The starting design was a 78-residue minibinder, set against a nucleoside deaminase from Bacillaceae.

Target: MTHDITAHAELLAVRRANEKLQPPFLEGTEMYASGQPCPMCMAAMHSANVDKIYFAYSYEDGEPYGLSSTHILEQLKKPTDQQTIEIKHVTPSDVDEHPYEMWINQS

Starting binder: PGRILEIIRRIASARSPEEVERLIFELIREILREYGGRNLRVIIAVQRIRPNPYNVVVLLIPDEPSEIQIFVEVIEIN

Predicted complex (target, then binder):
């Protein structure tokens, strides 16, 4: 079986909620989690307008067991040019219609 | 919030699927005790990280039903 590194309980719970409730936002939702949500899940919670999160075990509590996301959080706090992932903004030199303009002009 | 988190901690440390099942029923009872008067949908997601522990997430979602509705999802990841 191949592990899905994005298959965290928080994301799966949000996906299930979206399947049952249909709105893409979970405004007003309260979350209880055994562990502090990883940065990937926190981004999802913010995107969904989750109101409150309670958790029992911090990243520090999980470090002896390899269950901490501290390293990911540290990277995401850095400017994009200082992360271990090489991140480049590449500007097109040729210009046809901008894709975002095409997107907003659809009807 | 403290009583629900305490039960969640016990599920995370459970040593058997039978213990998890019992604790999920305790969790449901505590959610109903604390939130039973609210219009909520509840999703309880339990993810097993072999051999242990479990990750547990509870979502309390404001919704239209006239009474609380609870959905339980058990997910195994090897």

The binder's second strand paired with the target backbone at Glu30, Tyr32 and Ser34. On one side of this pairing, the binder's first helix covered target Tyr32 and the stretch from Tyr54 to Tyr57. On the other, its sheet lay against the target helix running from Ala9 to Leu21. All structures here were computed, and every effect comes from comparing predicted interfaces, with nothing measured.

The first variant, Tyr35Phe + Leu59Gly, had lower predicted affinity than the start. Binder Tyr35 had hydrogen-bonded to target Glu30 and Tyr32, while Leu59 had nestled among target Ala13, Val14, Thr29 and Met31. With both the hydroxyl and the leucine side chain gone, no reliable placement emerged.

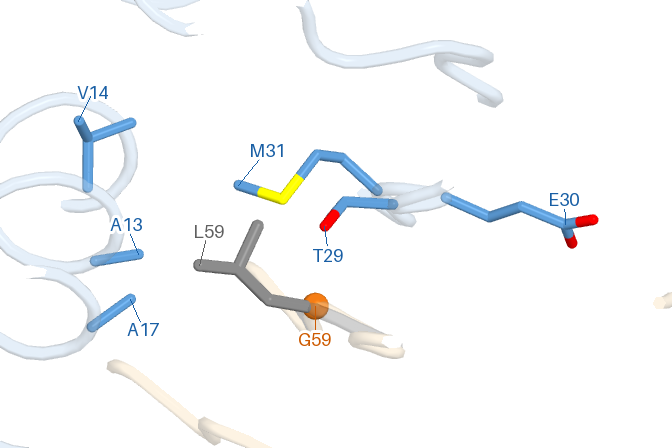
Leu59Gly near target Ala13, Val14, Thr29 and Met31, with the old side chain gray, the new one orange and target residues blue. Here and below, any dashes link polar atoms that lie close in one sampled model; some don't hold up in repeat predictions, and the text doesn't count them.

Leu59Gly alone made the modelled interaction much weaker, again without a dependable pose. Glycine probably left the hydrophobic pocket empty and loosened the pairing strand. The contacts did not explain why the double substitution had cost less.

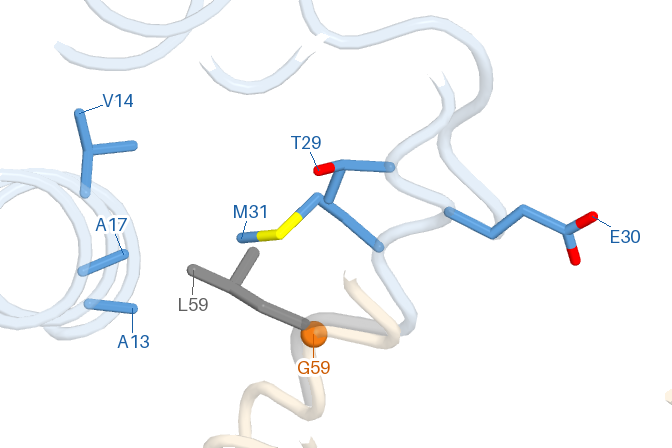
Leu59Gly beside target Ala13, Val14, Thr29 and Met31.

Leu59Val + Asn78Gln was disfavored by the calculation, and its position on the target was uncertain. Binder Asn78 had made no lasting contact, so suspicion fell on valine, which suits a strand but may be too short for the pocket.

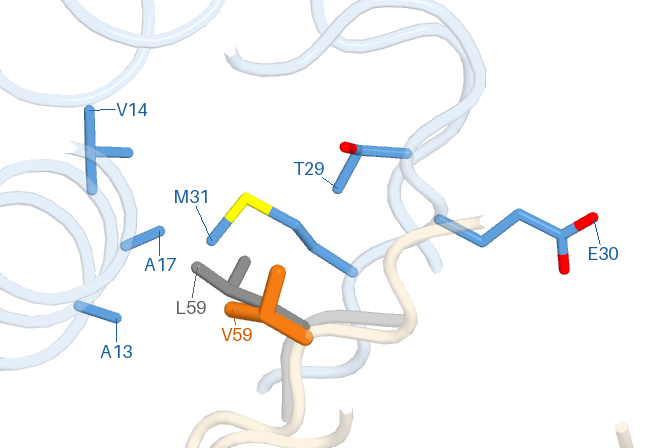
Leu59Val beside target Ala13, Val14, Thr29 and Met31.

With Gln47Val, predicted binding was much stronger, and this variant became the running best. The glutamine had hydrogen-bonded to the target backbone at Ala7 and Ala9, whereas valine simply rested against Ala9. Binder Asn52 and Pro53 now reached target Leu67, and Ile43 met target Ala13, although the salt bridge from binder Arg38 to target Glu30 disappeared. A compact, strand-favoring side chain, cheaper to strip of water than an amide, may have let the sheet settle better.

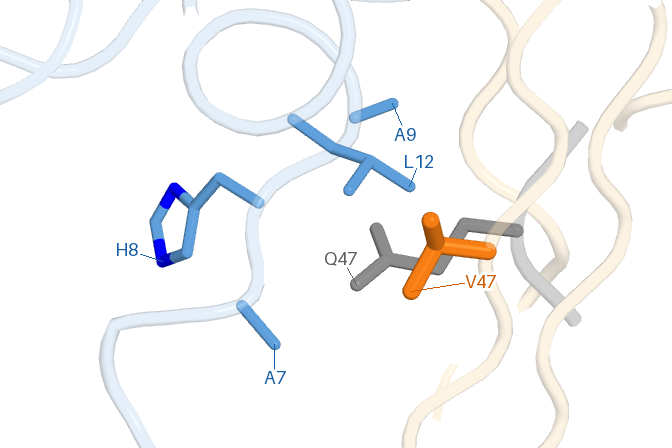
Gln47Val beside target Ala7, His8 and Ala9.

Val58Gln + Ile61Leu badly underperformed the running best in silico. Binder Val58 had both paired with the backbone of target Tyr32 and leaned on that residue, while Ile61 had touched target Leu21 and Thr29. No trustworthy pose remained. Losing two beta-branched residues may have unsettled the strand, but their effects could not be separated.

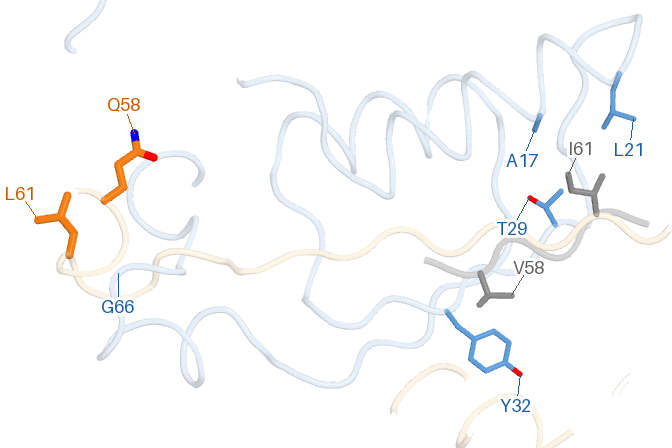
Val58Gln + Ile61Leu laid onto the earlier design's pose, near target Leu21, Thr29 and Tyr32.

Predicted affinity was far lower for Ile61Glu + Phe71Leu. The glutamate kept target Thr29 but lost Leu21, and the leucine contacted target Arg16 where phenylalanine had met Lys20. A carboxylate may be poorly accommodated beside hydrophobic Leu21, with the target's Glu27 also nearby.

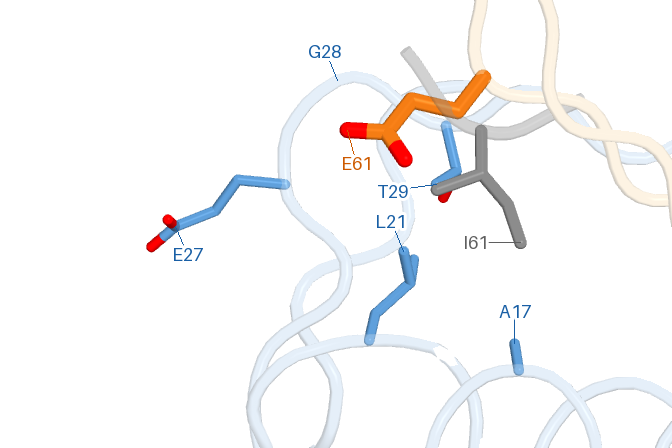
Ile61Glu among target Ala17, Leu21, Glu27 and Thr29.

Ile61Val + Pro62Gln weakened the modelled interaction. The binder adopted a different pose, in which neither position kept a consistent contact, giving up target Leu21, Gly28 and Thr29. The proline may have helped to fix the end of the strand.

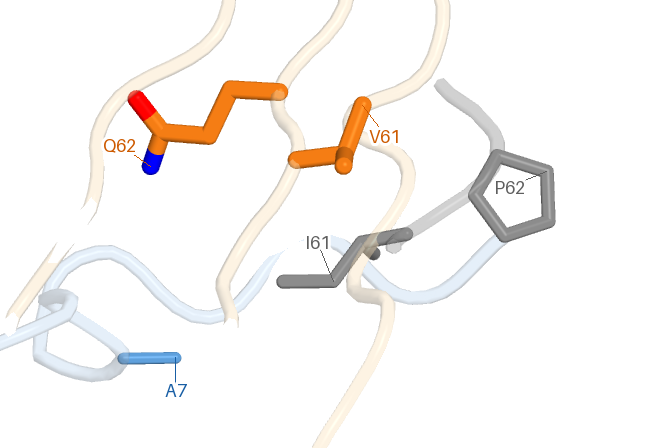
Ile61Val + Pro62Gln, with the old binder laid onto the new pose and target Ala7 drawn.

Tyr35Leu + Phe71Leu left predicted binding about the same. The hydrogen bond from position 35 to target Tyr32 vanished, while binder Leu71 touched target Lys20 as phenylalanine had. This tolerance of Leu71 suggested that Glu61 had caused the earlier large loss.

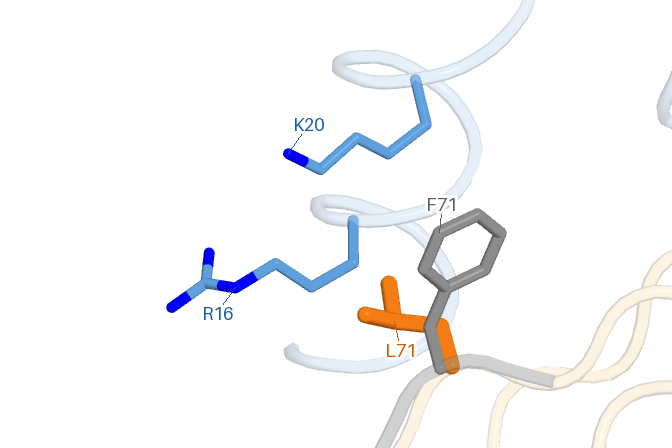
Phe71Leu beside target Arg16 and Lys20.

The calculation favored Leu5Met + Phe71Glu, which became the running best. Methionine retained leucine's contacts with target Tyr32, Tyr54, Phe55 and Ala56. Glutamate turned a simple contact with target Lys20 into a salt bridge, and binder Arg41 also met that lysine. Charge complementarity was a plausible reason, though the flexible methionine could also have fitted the aromatic patch better.

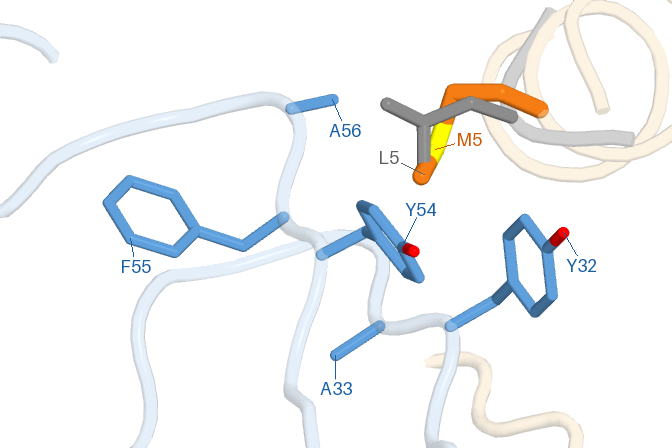
Leu5Met against target Tyr32, Tyr54, Phe55 and Ala56.

Arg41Gly + Glu73His made no real difference to predicted affinity. Glycine lost target Lys20, and histidine replaced the salt bridge to target Arg16 with a hydrogen bond while also touching target Leu12. Binder Glu71 picked up a salt bridge to Arg16, perhaps compensating.

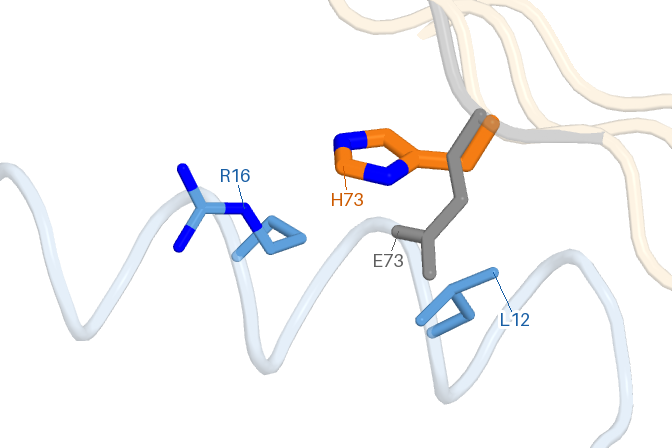
Glu73His beside target Leu12 and Arg16.

Tyr35Leu by itself performed on a par with the running best in silico. The hydrogen bond to target Tyr32 was lost again, while binder Asn55 gained hydrogen bonds to target Ser34 and the Ala9 backbone. The binder's tyrosine appeared dispensable.

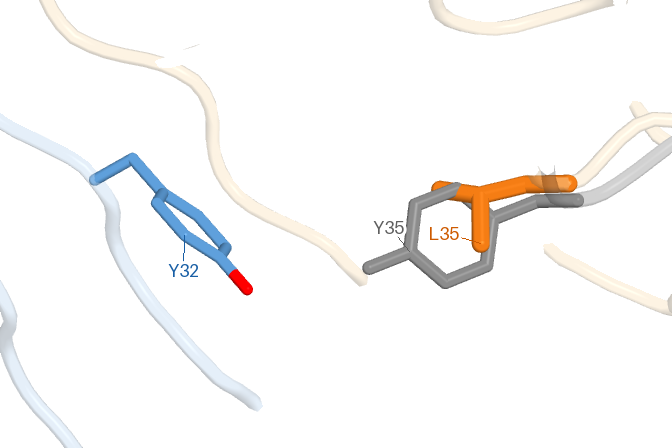
Tyr35Leu beside target Tyr32.

After Ile61Gln, the modelled interaction was about as strong as before. Isoleucine had touched target Ala17, Leu21 and Thr29; glutamine kept Leu21 and hydrogen-bonded to Thr29. The site evidently accepted an uncharged polar group, which again pointed to charge as glutamate's problem.

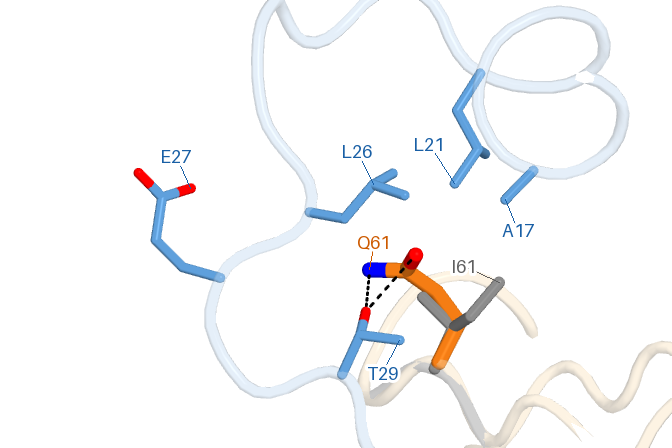
Ile61Gln among target Ala17, Leu21 and Thr29.

Arg41Tyr + Ile61Val outperformed the running best in silico and replaced it. Arginine had touched only target Lys20, whereas tyrosine spread across Ala17, Lys20 and Leu21. The smaller Val61 retained just Leu21, and binder Leu59 regained target Val14 and Thr29. The ring probably covered the helix better while removing a positive charge near the lysine, but valine may have contributed by making room.

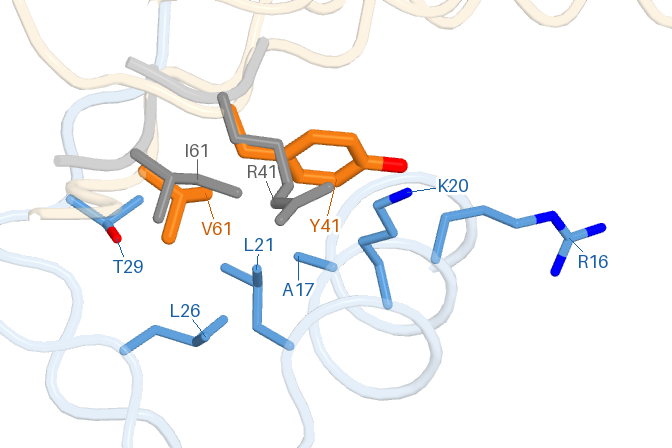
Arg41Tyr + Ile61Val near target Ala17, Lys20, Leu21 and Thr29.

Predicted binding was far weaker with Met5Lys + Ile43Pro, and the binder could not be placed with confidence. Met5 had occupied the target's aromatic patch, and Ile43 had lain against target Ala13 and Arg16. A charge in that patch or a proline interrupting the sheet's hydrogen bonds could each have been responsible.

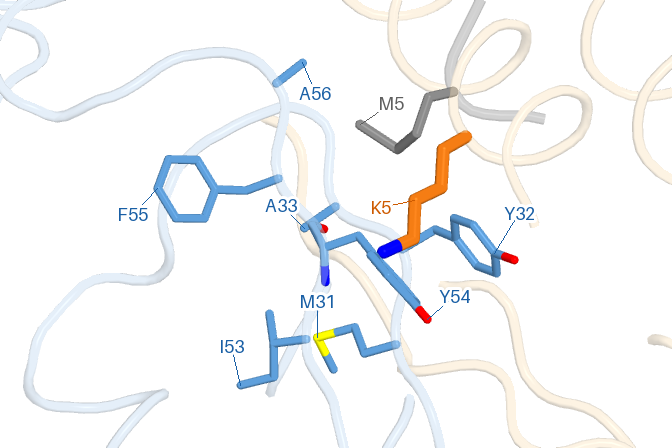
Met5Lys laid onto the earlier design's pose, near target Tyr32, Tyr54, Phe55 and Ala56.

The calculation was indifferent to Met5Phe + Val61Ser. Phenylalanine kept methionine's partners on the target, and serine exchanged contact with target Leu21 for a hydrogen bond to Thr29. Position 5 seemed to accept hydrophobic side chains of quite different shapes.

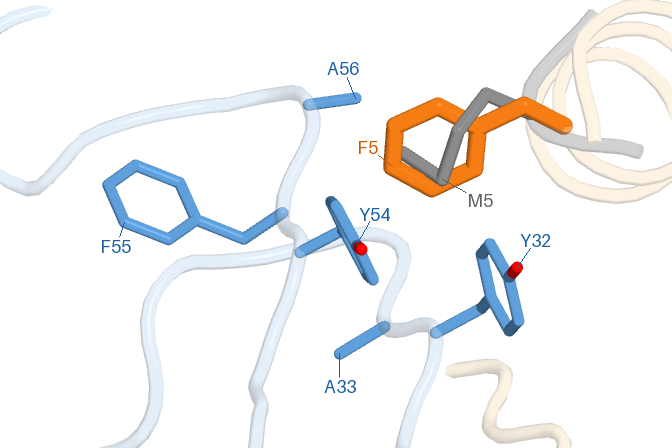
Met5Phe against target Tyr32, Tyr54, Phe55 and Ala56.

Ala12His + Glu73Gln likewise left predicted affinity essentially unchanged. Histidine made fuller contact with target Ser34 and Tyr57, which alanine had only grazed. Glutamine gave up the salt bridge to target Arg16 and merely brushed it and Leu12, but binder Glu71 again stepped in to pair with the arginine.

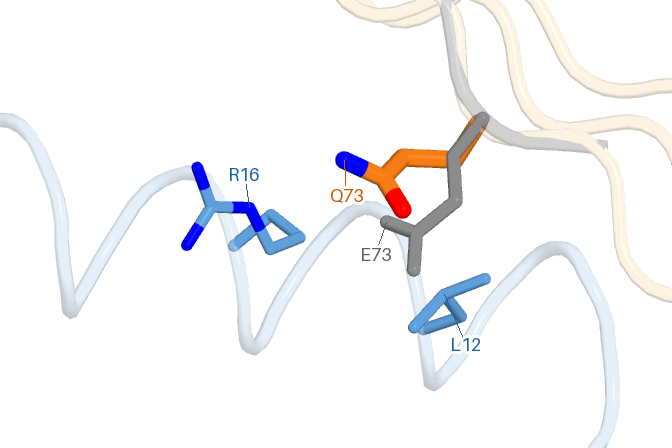
Glu73Gln beside target Leu12 and Arg16.

The modelled interaction got weaker with Met5Lys + Val47Gln. Lysine lost target Tyr32, Tyr54 and Phe55, keeping only Ala56, and glutamine restored its hydrogen bonds to the target backbone at Ala7 and Ala9. Since this reversed a large earlier gain at position 47, the drop could not be assigned to lysine alone.

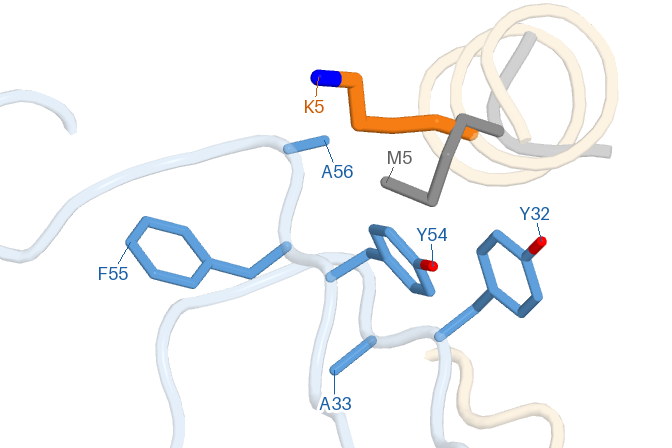
Met5Lys near target Tyr32, Tyr54, Phe55 and Ala56.

Asn52Gly had no appreciable effect on predicted binding. It removed this loop residue's contact with target Leu67, which therefore seemed to contribute little.

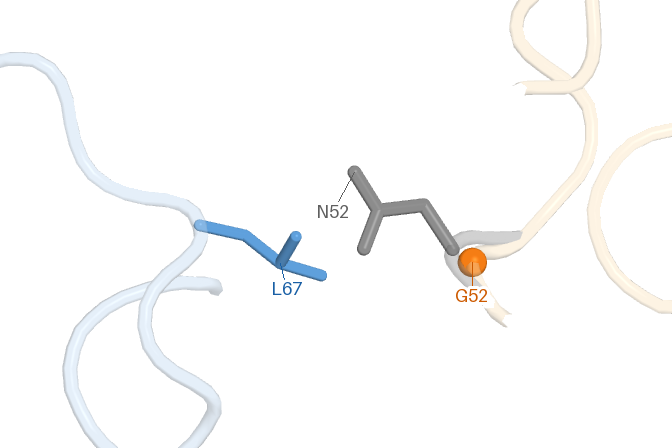
Asn52Gly beside target Leu67.

Ile43Asp + Val58Leu lowered predicted affinity. Aspartate stayed against target Ala13 and added a salt bridge to Arg16, and leucine preserved the pairing and contact with target Tyr32. Binder Glu73 and Ile75, however, both lost target Leu12. The new salt bridge may not have repaid the cost of partly burying a charge, and both replacements favor strands less than the originals.

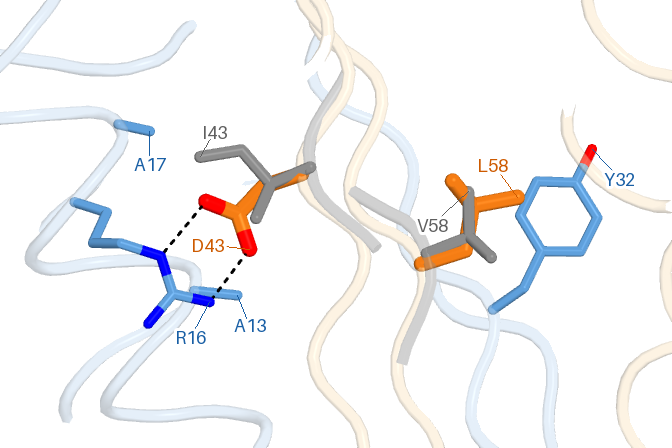
Ile43Asp + Val58Leu near target Ala13, Arg16, Ala17 and Tyr32.

The best design overall carried Leu5Met + Arg41Tyr + Gln47Val + Ile61Val + Phe71Glu. Its modelled interface was confident, and its predicted binding was much stronger than that of the start.

Final binder: PGRIMEIIRRIASARSPEEVERLIFELIREILREYGGRNLYVIIAVVRIRPNPYNVVVLLVPDEPSEIQIEVEVIEIN

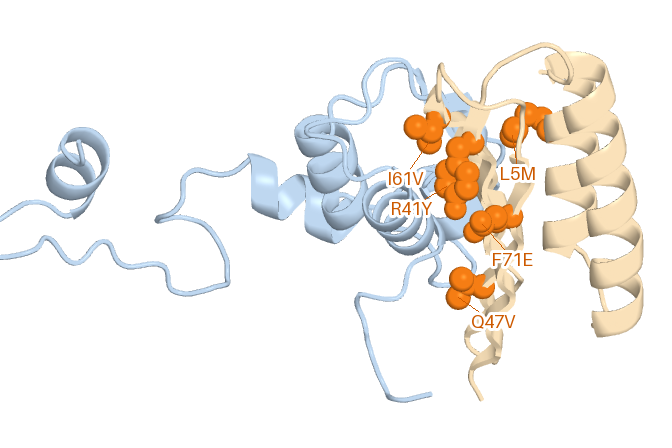
The final complex, with the target pale blue, the binder pale orange and the side chains that differ from the start as orange spheres.

For this target, the predictions favor a binder strand paired along target Glu30 to Ser34, with hydrophobic cover on both sides. The clearest preferences are leucine at binder position 59, in the pocket between target Ala13, Val14, Thr29 and Met31, and valine over glutamine at 47, against target Ala9. With less certainty, because the substitutions came in pairs, they favor a large hydrophobic residue at 5 over the aromatic patch, tyrosine at 41 across target Ala17, Lys20 and Leu21, beta-branched residues at 43 and 58, and proline at 62.

Acidic residues at binder positions 71 and 73 suit target Arg16 and Lys20, though the salt bridges shifted between variants, and only that from Glu73 held steady in the final design. Positions 35 and 52 appear permissive, and 61 takes several uncharged side chains. The predictions argue against shrinking Leu59 and, more tentatively, against proline within the first strand or charge at 5, 43 and 61. Extra hydrogen bonds or salt bridges were no guarantee of stronger predicted binding where they displaced a well-seated hydrophobic side chain.